Biochemist: The target is a bacterial DUF1064 domain-containing protein, and the binder is a nanobody.

Target sequence: MARAKAMKRRVPGQMSKTEERYAAALEARAAAKEIAEFHFEHVKLRLADNTFYTPDFMVIHNDQTMEFIEVKGSWNAPNQDKSRVKLKVAAETHQWARFSAVVPIAQKNGGGWDVEQIGPHKERA

Starting nanobody, numbered sequentially along its chain: QVKLEESGGGLVQAGGSLRLSCAASERTSNIFATAWFRQAPGAEREFVAVINADSGATYYADSVKGRFTISRDNAKVTVYLQMNNLKREDTAVYFCAVILSYLLGGELVLDPYWGQGTQVTVSS

Predicted complex (target, then binder):
Amino acid sequence: MARAKAMKRRVPGQMSKTEERYAAALEARAAAKEIAEFHFEHVKLRLADNTFYTPDFMVIHNDQTMEFIEVKGSWNAPNQDKSRVKLKVAAETHQWARFSAVVPIAQKNGGGWDVEQIGPHKERA
Amino acid sequence: QVKLEESGGGLVQAGGSLRLSCAASERTSNIFATAWFRQAPGAEREFVAVINADSGATYYADSVKGRFTISRDNAKVTVYLQMNNLKREDTAVYFCAVILSYLLGGELVLDPYWGQGTQVTVSS
Repeated sequence: MARAKAMKRRVPGQMSKTEERYAAALEARAAAKEIAEFHFEHVKLRLADNTFYTPDFMVIHNDQTMEFIEVKGSWNAPNQDKSRVKLKVAAETHQWARFSAVVPIAQKNGGGWDVEQIGPHKERA
Repeated sequence: QVKLEESGGGLVQAGGSLRLSCAASERTSNIFATAWFRQAPGAEREFVAVINADSGATYYADSVKGRFTISRDNAKVTVYLQMNNLKREDTAVYFCAVILSYLLGGELVLDPYWGQGTQVTVSS
């Protein structure tokens, strides 16, 4: 009941279509018990004095580790460089959590999501 | 302002044990999680372990699973890292990080604070 904060007074529809699709994917994973829960724009991460970053999603995994996810329409989307800088800084500043960027895979290529892990917690080969 | 007091480092022979302690000075702050990191000479800082303040859930880097244990006292004031069966590759400066949470404009902010680090040296 008091586990997650209520969604803030965000304007309805601020979730982009790509974010809506990803939220649906996360909902399905939560229903399948592949993750414990997720939240849209739930927290701000402080990066520096008066500098904050709000990830699109926070995922709480079944082992209670946290992952912050930025959803992109494509790898070459406008403002890609600026958003990558904030994501990388957040991953360096908040090493207690994992960070990922996700991009949809075209249906003709099998669908699903292409995932890039960001920062020092990249999976080791 | 939060100050972190780390202790327990030192010189130990391989196979030995050390217990690191991290105490936050501020009692009124909401602690979201406490973590340990380490940095060996010439390496990047790496995650070691974390304990969530609400659930008590813990998570460990693969390199320390089964040898290190993160825990907290009953008052949740001090977080410990028990390091057993130490190896030469565990030699590093160990840092405590406390992730504070607070509200800003009705939104939850997560803000990490770092300790100064304590040296652990494992002799072969």

What is the site like?

Structural biologist: It includes a target strand running from Lys44 to Arg46, neighbouring strands, and a helix end leading into the loop that carries Trp96. The nanobody's CDR3 pairs with that first strand through backbone hydrogen bonds. All structures and binding changes here are computed, not measured.

Biochemist: In the first round, would you expect L110W to destabilise the complex?

Structural biologist: No, predicted stability stays about the same. Leu110 in CDR3 rests against the target's Val43, Leu45 and Trp96. Tryptophan keeps those contacts and the backbone bonds to target Lys44 and Arg46, and also reaches His42, Met58, Met66 and Phe68. The wider contact brings no clear gain here, so the starting design stays.

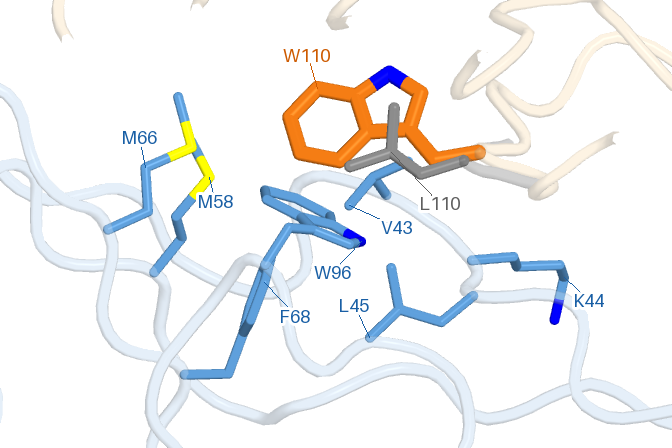
L110W, with the old side chain gray, the new one orange and target residues blue, including Met58, Phe68 and Trp96. These views use one predicted model apiece and draw its polar contacts as dashes; only those that persist from model to model count as bonds in the text.

Biochemist: Is the P112L variant worse at binding than the starting design?

Structural biologist: No, it is predicted to be better, and becomes the best design so far. Pro112 in CDR3 touches the target's Thr93 and His94, and leucine extends to Trp96 too, plausibly burying more of that ring. In the framework, Phe47 gains contact with target Gln95, while binder Glu44 comes near the like-charged target Glu92.

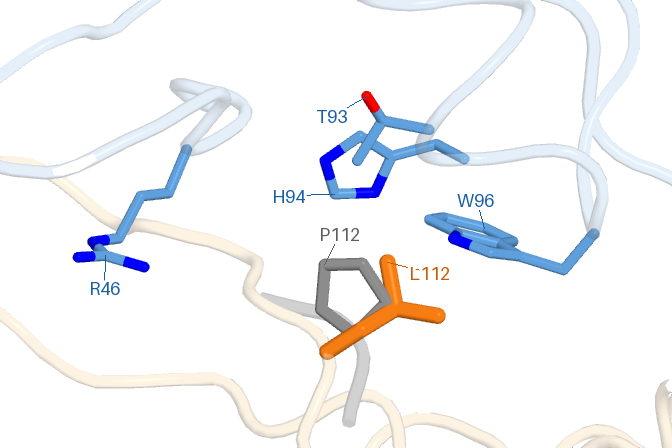
P112L beside target Thr93, His94 and Trp96.

Biochemist: Could Y59K, Y102E and E107W together give a tighter hold?

Structural biologist: No, the modelled hold stays similar, so none is kept. In CDR2, Lys59 trades tyrosine's contact with target Thr65 for a hydrogen bond to the Gln95 backbone. In CDR3, Glu102 loses tyrosine's faint touch on target Arg46 and Phe52. Trp107 gives up a salt bridge to target Lys44 but lies along Glu41 to Lys44 and Thr54. Binder Leu104 also leaves target Phe52. Gains and losses may cancel, but the substitutions cannot be judged separately.

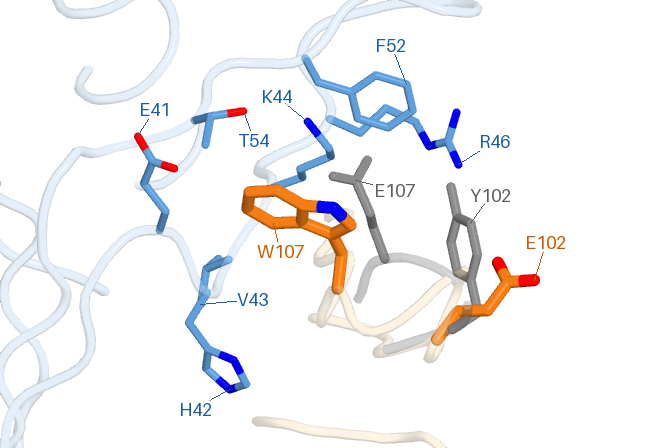
E107W and Y102E with target Glu41 to Lys44, Arg46, Phe52 and Thr54.

Biochemist: Does V109E bind less or more avidly than the best design so far?

Structural biologist: Less avidly, by prediction, so valine stays. Val109 in CDR3 sits against target Phe52. Glutamate touches both that ring and target Lys44, but binder Glu107 loses its salt bridge to the lysine, and binder Leu104 loses the ring. The new carboxylate may disturb an existing charge pair, and glutamate generally suits a strand less well than valine.

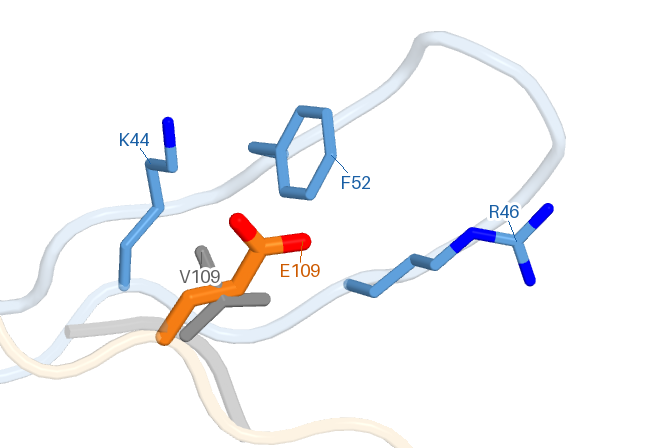
V109E among target Lys44, Arg46 and Phe52.

Biochemist: Would you keep or drop a variant with F32D, L108H and L110I?

Structural biologist: Drop it; predicted binding suffers. Phe32 in CDR1 lies against the target's Met66 and Trp96, whereas aspartate finds no lasting partner. In CDR3, His108 and Ile110 preserve their predecessors' contacts, though Leu112 slips off target Thr93. Losing the aromatic ring is a plausible cause, but this round does not isolate it.

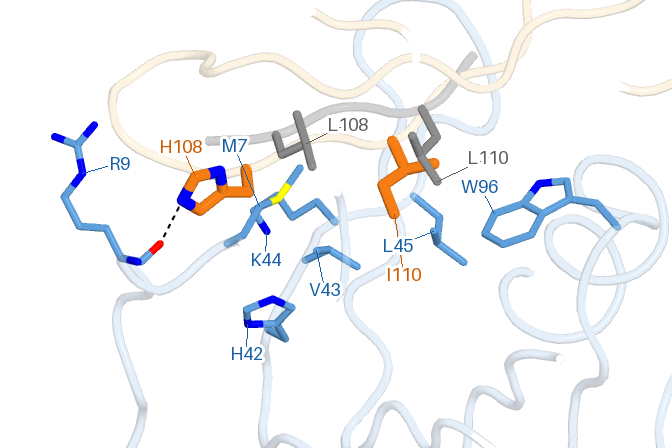
L110I and L108H near target Val43, Lys44, Leu45 and Trp96.

Biochemist: How's binding affected by S55G?

Structural biologist: It isn't, really, in the prediction. Neither serine nor glycine at this CDR2 position makes steady contact with the target, and serine is retained.

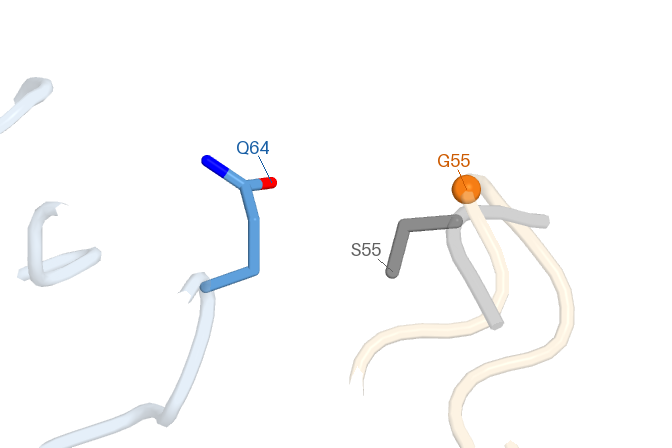
S55G shown with target Gln64.

Biochemist: With Leu112 in the binder, would you expect L110W to destabilise the complex?

Structural biologist: No, the complex is predicted to be stabilised, making this the best design so far. Trp110 again keeps leucine's contacts and adds the target's His42, Met58, Met66 and Phe68, a largely nonpolar patch suited to a broad ring. Binder Leu108 now touches target His42 as well. Since the same substitution is neutral alongside Pro112, its benefit seems to depend on Leu112, although tryptophan's own contacts do not reveal why.

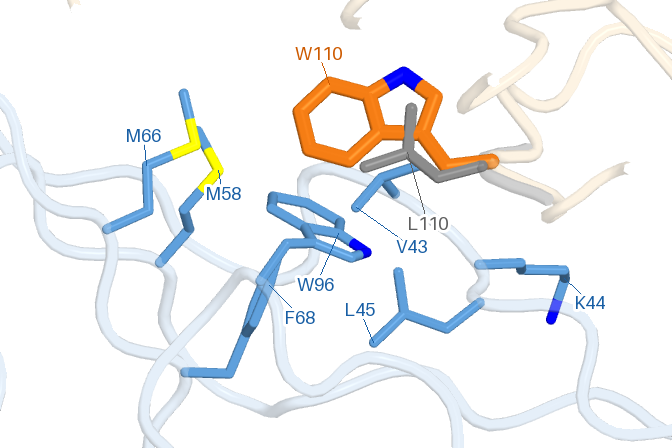
L110W amid target Val43, Leu45, Met58, Met66, Phe68 and Trp96.

Biochemist: Is L108A worse at binding than the best design so far?

Structural biologist: Yes, it is predicted to be worse, so leucine remains. Alanine preserves this CDR3 position's backbone bond to target Lys44 but loses the contacts with His42 and Val43. That suggests the side chain contributes something beyond the strand pairing.

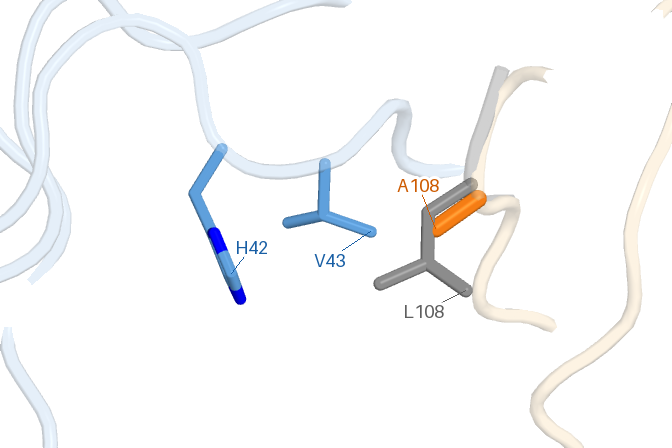
L108A next to target His42 and Val43.

Biochemist: Could V109S tighten the binder's hold?

Structural biologist: No, the predicted hold is far looser, and serine is rejected. Valine leans on target Phe52, but the serine variant cannot be placed reliably on the target, so its contacts are unknown. A small polar residue may sacrifice both nonpolar packing and the strand shape of this CDR3 stretch.

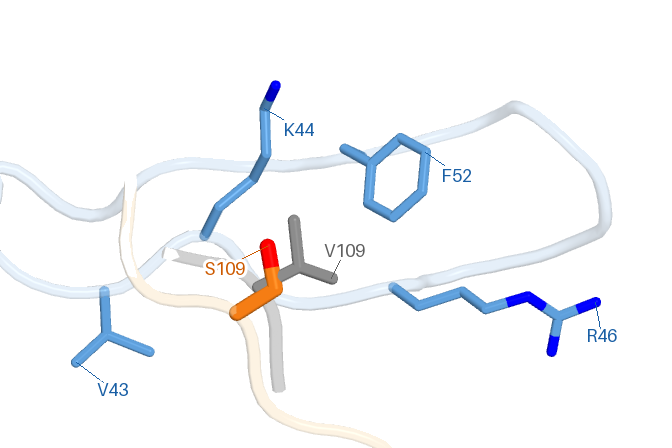
V109S with target Val43, Lys44, Arg46 and Phe52.

Biochemist: With T28I, N52K and T58N, does the nanobody bind less or more avidly?

Structural biologist: More avidly, as computed, and all are carried into the best design so far. Asn52 in CDR2 has no steady target partner, while the longer lysine hydrogen-bonds to the backbone and side chain of target Gln64 and rests on Met66. Binder Tyr59 gains contacts with target Gln64 and Trp96, including a hydrogen bond to the latter's backbone. Positions 28 in CDR1 and 58 in CDR2 stay out of steady contact. Lys52 is the likeliest contributor, but it is not tested alone.

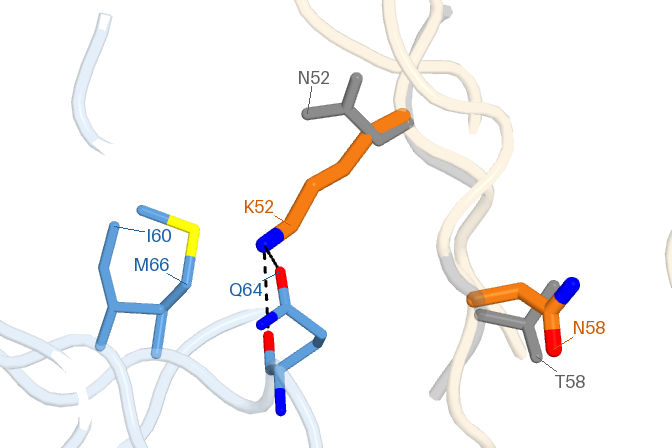
N52K and T58N with target Ile60, Gln64 and Met66.

Biochemist: Would you keep V109L or drop it?

Structural biologist: Drop it; binding is expected to suffer. Leucine retains valine's contact with target Phe52 and adds Lys44 and Arg46, but binder Leu104 loses its place on that ring. With glutamate and serine also faring worse, I infer that this CDR3 position prefers a compact, nonpolar, beta-branched side chain.

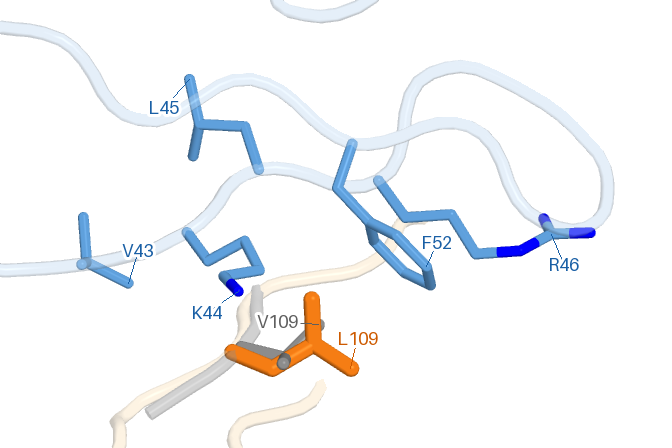
V109L beside target Lys44, Arg46 and Phe52.

Biochemist: How's binding affected by D111E?

Structural biologist: Hardly at all, according to the prediction, so aspartate stays. Either acid at this CDR3 position lies against target Arg46 and forms a salt bridge with it. The flexible arginine probably accommodates the extra length.

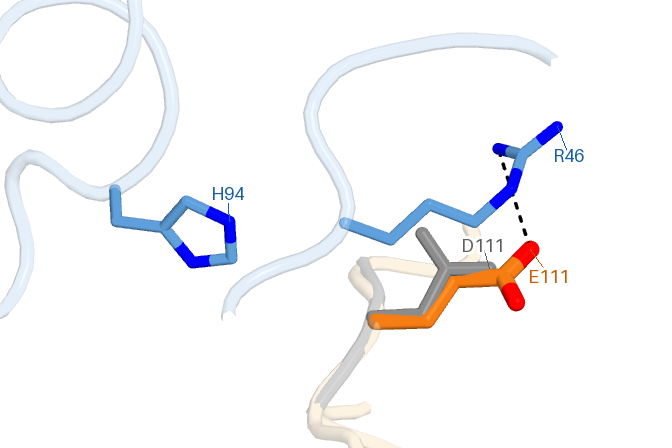
D111E with target Arg46 and His94.

Biochemist: Would you expect L112H to destabilise the complex?

Structural biologist: Yes, the predicted loss is large, and leucine is kept. Histidine still touches the target's Thr93, His94 and Trp96, even adding hydrogen bonds to His94 and the Thr93 backbone. However, binder Phe32 loses target Trp96, and framework Arg45 loses a backbone hydrogen bond with target Gln95. Framework Phe37 reaching Trp96, and binder Glu44 leaving target Glu92, evidently do not compensate. Burying a polar ring at this CDR3 position may cost more than its hydrogen bonds repay.

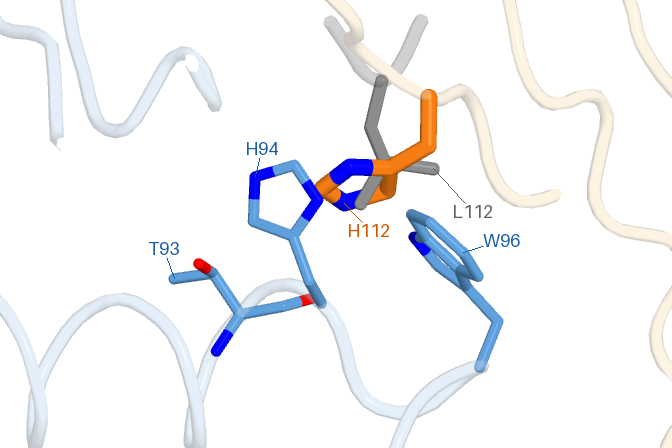
L112H against target Thr93, His94 and Trp96.

Biochemist: Is S55L worse at binding than the best design so far?

Structural biologist: No, it is predicted to be equivalent, and serine stays. Like serine and glycine, leucine finds no lasting target contact from this part of CDR2, which probably explains the indifference.

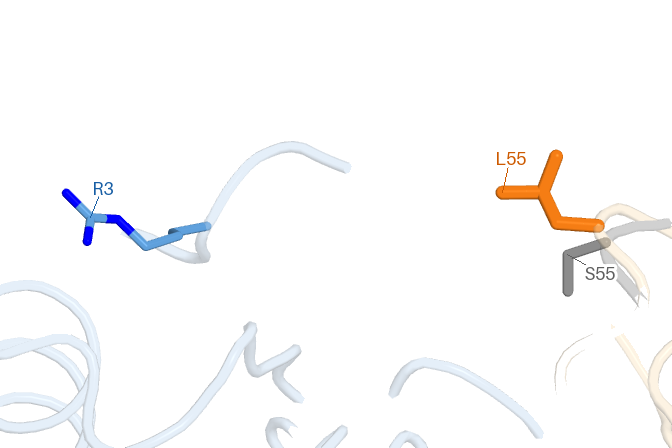
S55L shown with target Arg3.

Biochemist: Could Y59E give a tighter hold?

Structural biologist: No, the modelled hold is looser, so tyrosine remains. Tyr59 in CDR2 spans the target's Gln64, Thr65 and Trp96 and hydrogen-bonds to the Trp96 backbone. Glutamate keeps only Thr65, while framework Phe47 picks up target His121. The ring's reach and its hydroxyl appear useful in this design.

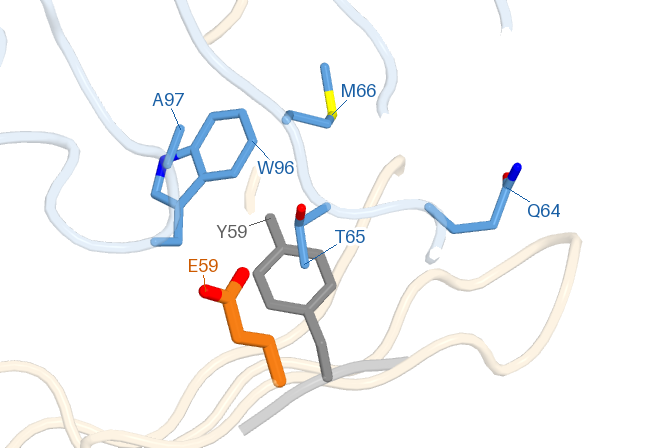
Y59E near target Gln64, Thr65 and Trp96.

Biochemist: Which design comes out best overall?

Structural biologist: The one carrying T28I, N52K, T58N, L110W and P112L. It is predicted to bind far better than the start, with a confidently modelled interface.

Final sequence: QVKLEESGGGLVQAGGSLRLSCAASERISNIFATAWFRQAPGAEREFVAVIKADSGANYYADSVKGRFTISRDNAKVTVYLQMNNLKREDTAVYFCAVILSYLLGGELVWDLYWGQGTQVTVSS

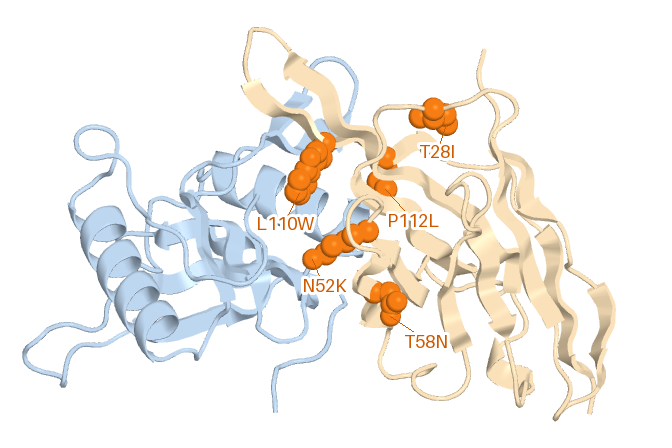
The final complex, with the target pale blue, the binder pale orange and side chains that differ from the start as orange spheres.

Biochemist: What does this target want from a binder?

Structural biologist: The predictions favour a CDR3 that pairs with the backbone of target Lys44 and Arg46 and carries well-fitted nonpolar side chains. That means binder Leu108 against target His42 and Val43, compact Val109 against target Phe52, and bulky Trp110 reaching target Met58, Met66 and Phe68, together with Leu112 beside target Trp96. Either acid at binder position 111 can pair with target Arg46.

Around that core, they favour the binder's aromatic Phe32 and Tyr59 on target Trp96, and probably Lys52 donating hydrogen bonds to target Gln64, though the evidence for positions 32 and 52 comes from combined substitutions. Binder position 55 tolerates the changes tried. The predictions argue against trimming Leu108 to alanine, enlarging Val109, putting polar residues at 109 or 112, or replacing Tyr59 with an acid.